# A minibinder against adenylyl-sulfate kinase

The target, adenylyl-sulfate kinase from Planctomycetota: MDAAFTIWFTGLSGSGKSTIGHAVARTLRARGFKVEVLDSGRIRQQLNRNLGFTREEIETNLLRLGYECRLLNRNGIVAVVTAVSPYRDARDKVRAEVGAFIEVYCRCPMEVVMKRGAAELFEKAQRGEIAHVAGINAPYEEPLKPEVLLNTDQLDVENAAEQVTATLELLGRIPRVESAEYTAKEEEMIKRRLQDLGYL

The starting binder, 84 residues long: MTLDEILAMSGEELVRYFGRQDGIDPDVVDRWLADPDNARKARSIAFDINTRFKRVLSPEDLLEGISYILGELAEAARRAEAAQ

Predicted starting complex, target first:
Amino acid sequence: MDAAFTIWFTGLSGSGKSTIGHAVARTLRARGFKVEVLDSGRIRQQLNRNLGFTREEIETNLLRLGYECRLLNRNGIVAVVTAVSPYRDARDKVRAEVGAFIEVYCRCPMEVVMKRGAAELFEKAQRGEIAHVAGINAPYEEPLKPEVLLNTDQLDVENAAEQVTATLELLGRIPRVESAEYTAKEEEMIKRRLQDLGYL
Amino acid sequence: MTLDEILAMSGEELVRYFGRQDGIDPDVVDRWLADPDNARKARSIAFDINTRFKRVLSPEDLLEGISYILGELAEAARRAEAAQ
Repeated sequence: MDAAFTIWFTGLSGSGKSTIGHAVARTLRARGFKVEVLDSGRIRQQLNRNLGFTREEIETNLLRLGYECRLLNRNGIVAVVTAVSPYRDARDKVRAEVGAFIEVYCRCPMEVVMKRGAAELFEKAQRGEIAHVAGINAPYEEPLKPEVLLNTDQLDVENAAEQVTATLELLGRIPRVESAEYTAKEEEMIKRRLQDLGYL
Repeated sequence: MTLDEILAMSGEELVRYFGRQDGIDPDVVDRWLADPDNARKARSIAFDINTRFKRVLSPEDLLEGISYILGELAEAARRAEAAQ
């Protein structure tokens, strides 16, 4: 089964990862794919907000998610991960483990993230009430060569999700649909990115 | 042990079981689980197994996944104690 793959959303808390990831999952499900969304931030909020905070613990957790993605993919299920995943070397290790890995960087300026409702989290981090918040009191290392770069301060959710699915179509991971409505200019920019990454 | 019996185990029981299967000292695992944060990690993984992966993986892949993930957690316990 060559249809299964992993879409990995990375970015600051409040950058739109979860919202866009779920929108992509809905689109793929509507097209007949089996999809599981692994939202690590929501799991932490539900069970323990302080689990896995050292760099080593974060890496271990991300490698576990990568292994879970491999099992899902082997069972014909598309995996969608939405995780801050702040360390570049850890994301690179996960990419190697997964194989069919599409990295989506949700880039959003801090001032916009603050306005979008992450303010409470970031204010607590600034006051020292929460440790290890990427971008505030811990590093966030942006991807250098993501398959998809989303400036989420400039895109609505629908357009952002469409850029992800357009990339999947041009990669040959999913069939192109006639109703796909991205411009020739957008298609060419996506093709150029994929060529620069060595796909095309 | 049957897959049904494994799926009935708590996260803590799973780490102990798979730690023993890998030859890890049970006392090391017990000390590691005494930390509430580590116990919560084990329970979180068991929760994902029973709510998400059980639904979508073949029984063979589910057992492989359980064995790998909980075995790695038990190994992490051994490494954490050795670093003290």

The site centers on a target helix that mixes charged residues (R64, E68, R74) with Y67, L71, L72 and N75. Nearby lie the target's E36–L38 strand and loop residue I77. The binder faces them with helices 4 and 5 and the connecting loop.

All structures and binding effects here are computed, and none is measured. Each variant is built from and compared with the reference, the best design so far. Mutations always refer to the binder.

## Helices 4 and 5 at the central site

The first variant is I45L/V56T. In helix 4, binder I45 rests against target R64, and binder V56 against target I77. The mutant looks like a large step backward in predicted binding, with no reliable docked arrangement. Threonine may be too polar for its hydrophobic neighbor, but the two effects cannot be separated.

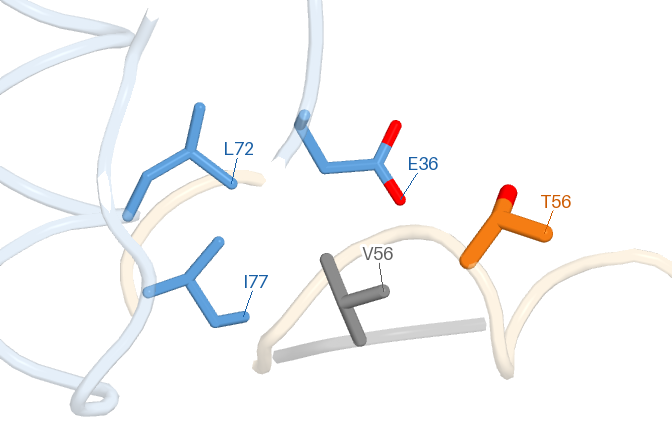
V56T overlaid on the reference pose near target E36, L72 and I77, with the old side chain gray, the new one orange and target residues blue. In every panel, a dashed line is a polar contact in that particular model; the discussion ignores those that don't recur across predictions.

V56K changes only the valine touching target I77. The model says it greatly weakens the interface, and the binder finds no convincing placement. A long, charged side chain probably suits this nonpolar contact poorly.

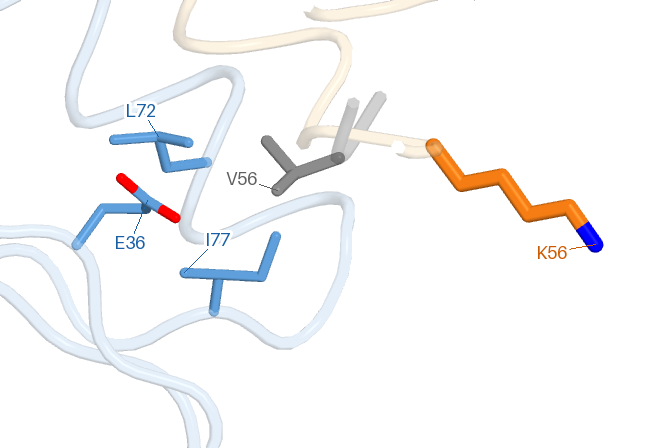
V56K overlaid on the reference pose near target E36, L72 and I77.

D61E lengthens a helix 5 aspartate that forms a salt bridge with target R74 and a hydrogen bond with target N75. Predicted affinity drops sharply, and the docking becomes uncertain. Since the charge is unchanged, these interactions likely depend on aspartate's shorter reach.

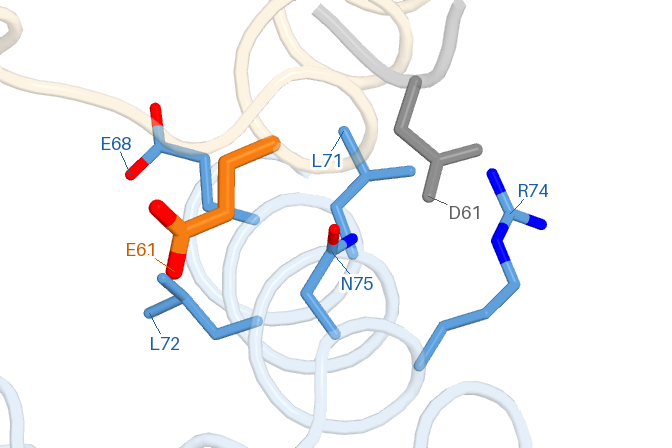
D61E overlaid on the reference pose near target L71, R74 and N75.

F53P/I69K replaces a helix 4 ring lying against target E68 and L72, and a helix 5 isoleucine touching target R64, Y67 and E68. What the pair does is greatly reduce predicted binding, leaving no dependable complex. Proline may distort the helix, though lysine could also contribute.

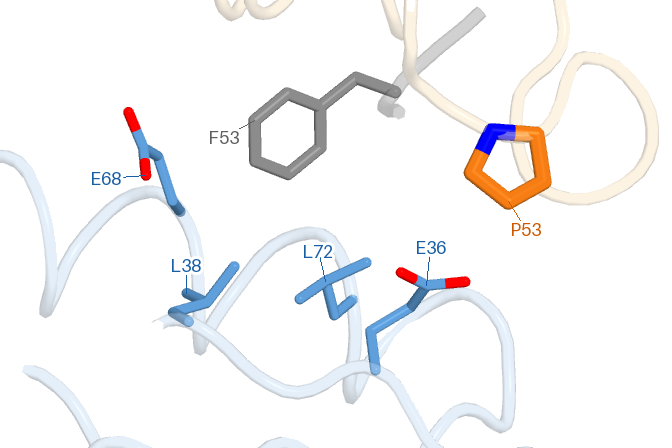
F53P overlaid on the reference pose near target L38, E68 and L72.

In S44R/E64F, the old helix 4 serine grazes target I43 and L47, while the helix 5 glutamate hydrogen-bonds to target Y67 and pairs with target R74. The variant is worth a look because it severely impairs modelled binding. No clear docking emerges, possibly because phenylalanine can make neither polar interaction.

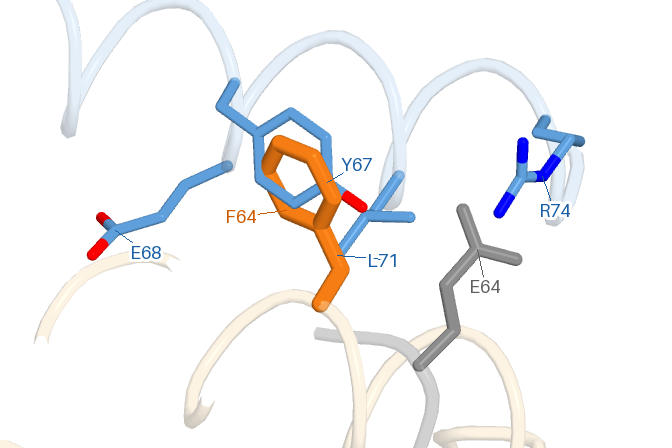
E64F overlaid on the reference pose near target Y67 and R74.

F53V/Y68F alters the ring against target E68 and L72, plus a helix 5 tyrosine against target Y67. Placed in the reference, it shifts predicted binding very unfavorably, and the binder's position is unresolved. Valine may leave a gap, but the lost tyrosine hydroxyl could matter too.

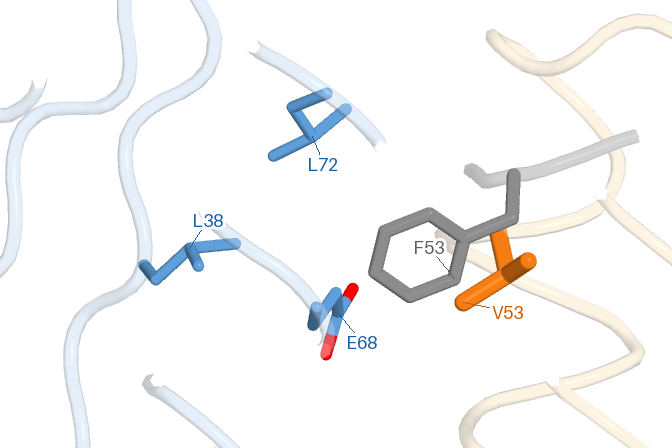
F53V with target L38, E68 and L72.

## Along helix 4 and into the loop

R40L replaces a helix 4 arginine that only brushes target loop residues L47 and N48. The mutant looks like an improvement in predicted binding. The new leucine settles against target L47, suggesting that this spot prefers a nonpolar partner. R40L is carried into the reference.

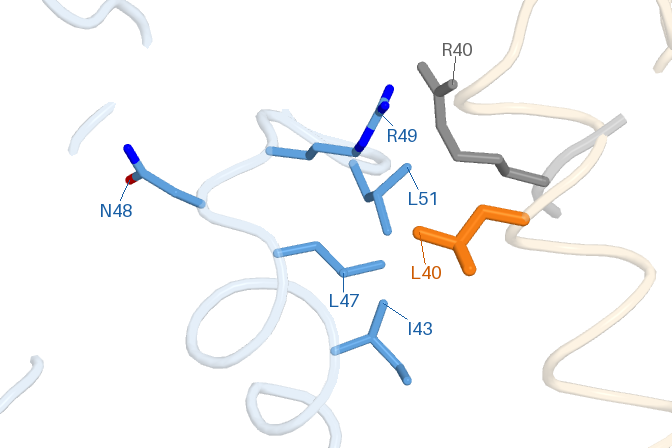
R40L with target I43, L47 and N48.

R52H/V56I changes two helix 4 residues. Binder R52 lies across target E36 and L38, salt-bridging the former and hydrogen-bonding to the backbone of target V37. Binder V56 touches target I77. The model says the interface becomes far weaker, with no trustworthy placement. Histidine probably lacks the reach and charge to hold the strand, although isoleucine's added bulk may also interfere.

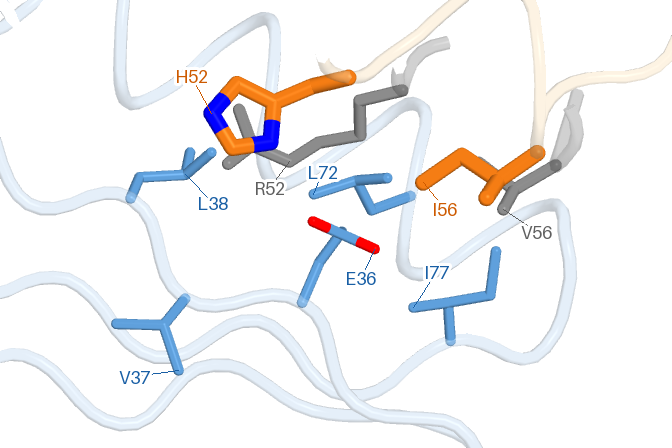
R52H/V56I with target E36, V37, L38 and I77.

L57M/I69Y replaces the loop leucine nestled against target L71, L72 and N75, and the isoleucine now touching target R64 and Y67. Predicted affinity falls steeply. Without a reliable complex, the contacts cannot tell us which mutation is responsible.

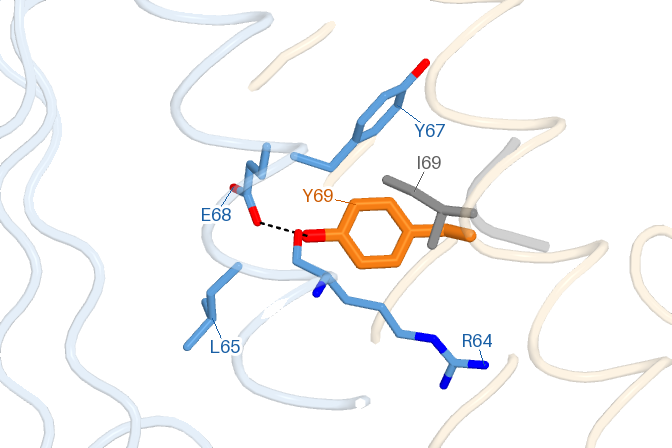
I69Y with target R64, Y67 and E68.

D37F/L57S changes that same leucine and a helix 4 aspartate resting on target L51. Its effect, basically, is a large loss of computed binding, with no settled docking. Small, polar serine plausibly leaves target L71 and L72 uncovered, but its effect is not isolated.

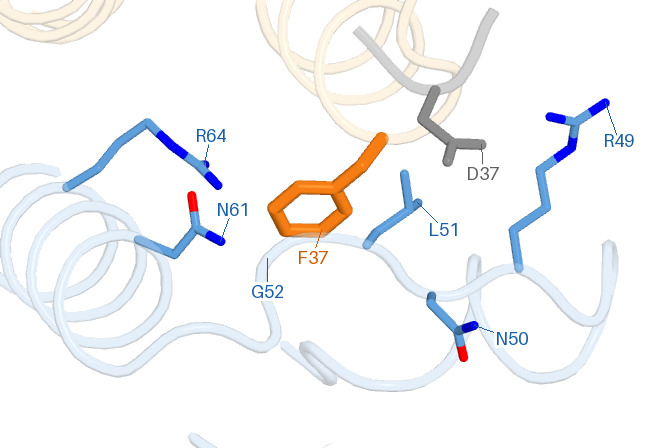
D37F overlaid on the reference pose near target N50, L51 and R64.

## Around target Y67 and I43

E64M removes only the carboxylate that engages target Y67 and R74. It deserves a look because it badly impairs predicted binding. Methionine merely skims both residues, which suggests that the hydrogen bond and salt bridge are what make glutamate valuable here.

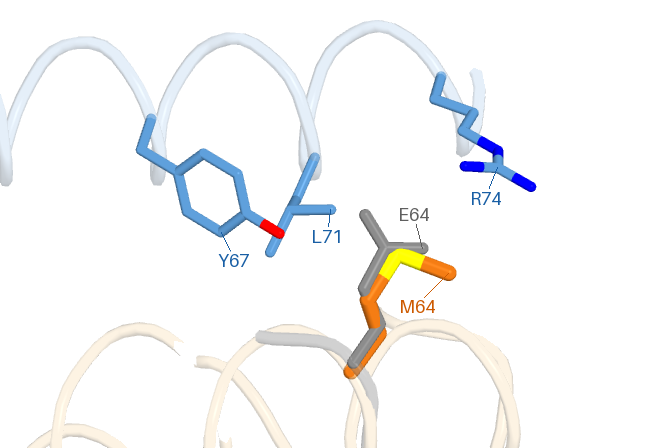
E64M with target Y67, L71 and R74.

D48E/G65L changes a helix 4 aspartate in faint contact with target R42 and a helix 5 glycine that hardly reaches target Y67 and L71. Placed in the reference, the pair shifts predicted binding favorably, and both mutations are kept.

Binder L65 now presses against target E68 and L71, while target Y67 gains packing from binder E64 and loses it from binder I69. Binder E48 sits near the like charge of target E68. Space filled by leucine may outweigh that repulsion, though neither mutation is tested alone.

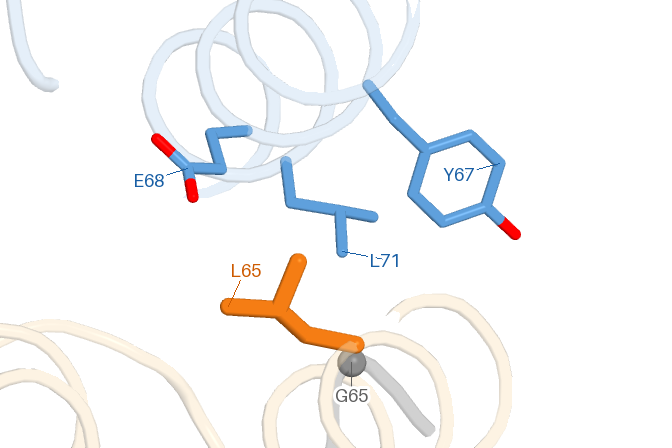
G65L with target Y67, E68 and L71.

S44L/I45H changes helix 4 neighbors that make no consistent target contact in the current reference. The mutant looks like a step forward in predicted binding and becomes the reference.

Binder L44 meets target I43 and Q46, and binder H45 meets target I43 and R64. Binder D37 now touches target N48 and hydrogen-bonds to its backbone, while binder E48 leans on target R42. Together the mutations seem to seat helix 4 more fully.

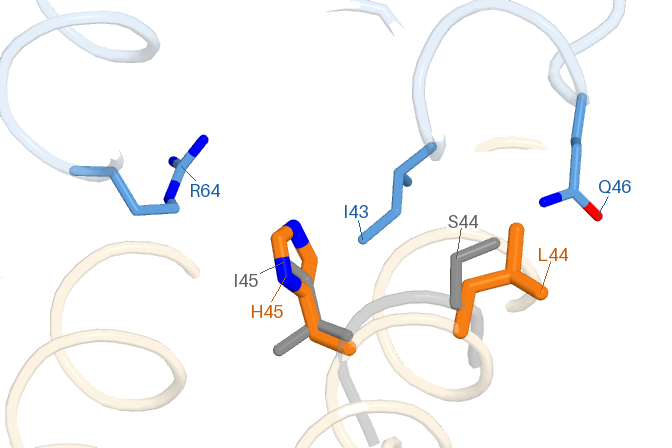
S44L/I45H with target I43, Q46 and R64.

## The target helix from R64 to N75

Y68W enlarges the binder ring lying against target Y67. The model says this weakens the interface. Tryptophan keeps that contact and also reaches target R64, so the contacts alone do not explain the loss.

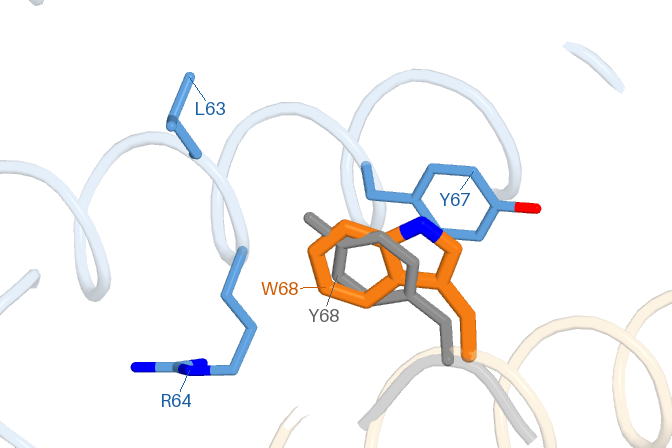
Y68W with target L63, R64 and Y67.

L57A/D61T alters the leucine against target L71, L72 and N75, and the aspartate that bonds to target R74 and N75 and now also touches target L71. Predicted affinity goes far down, and no credible docking remains. Losing nonpolar bulk and a salt bridge together is the likely cause.

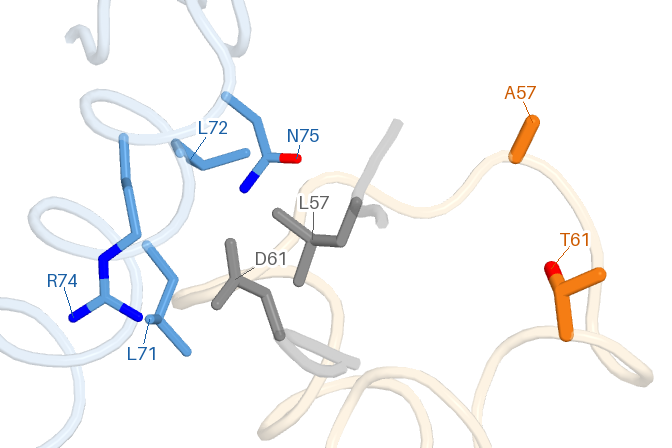
L57A/D61T overlaid on the reference pose near target L71, L72, R74 and N75.

H45Q/I69K replaces the histidine against target I43 and R64 and the isoleucine against target R64 and E68. What this does is reduce predicted binding.

Binder K69 still touches target R64 and forms a salt bridge with target E68, but binder Q45 only grazes target L47 and R64. Binder D37 lets go of target N48, and target L47 trades binder L40 for binder L44. The new salt bridge apparently cannot offset a looser helix 4.

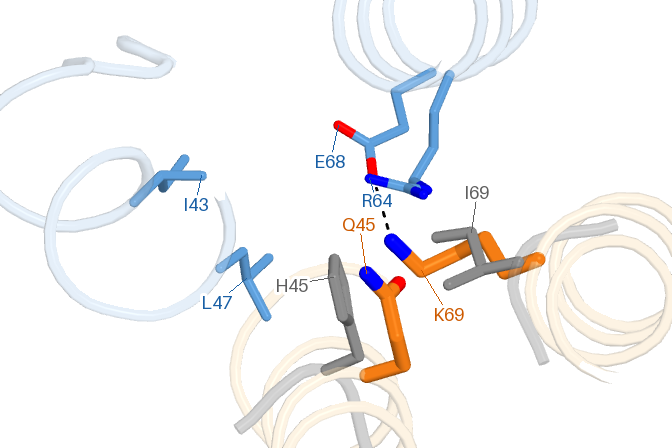
H45Q/I69K with target I43, L47, R64 and E68.

## The whole interface

The best design carries R40L/S44L/I45H/D48E/G65L and is predicted to bind far better than the start, with a confidently modelled interface.

Its sequence: MTLDEILAMSGEELVRYFGRQDGIDPDVVDRWLADPDNALKARLHAFEINTRFKRVLSPEDLLELISYILGELAEAARRAEAAQ

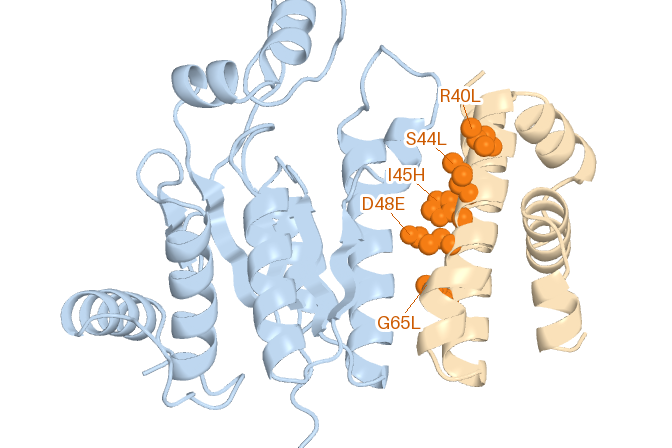
The final complex, with the target pale blue, the binder pale orange and side chains that differ from the start as orange spheres.

The predictions favor a hydrophobic center, with binder F53, V56, L57 and L65 covering target L71, L72 and I77, and binder Y68 and I69 continuing along the target helix. At target I43 and L47, they favor binder L40 and the L44/H45 pair. Of the retained mutations, only R40L shows its benefit alone.

Around that center, they favor closely matched polar groups: a short aspartate at binder position 61 for target R74 and N75, and glutamate at binder position 64 for target Y67 and R74. Binder R52 pairs with target E36 and binder E48 with target R42, though neither contribution is isolated.

The predictions argue against lysine at binder position 56, a longer acid at 61, a nonpolar residue at 64 and tryptophan at 68. Paired mutations also caution against shrinking binder F53 or L57. Overall, they favor preserving the established contacts and adding packing where the binder only just reaches the target's nonpolar surface.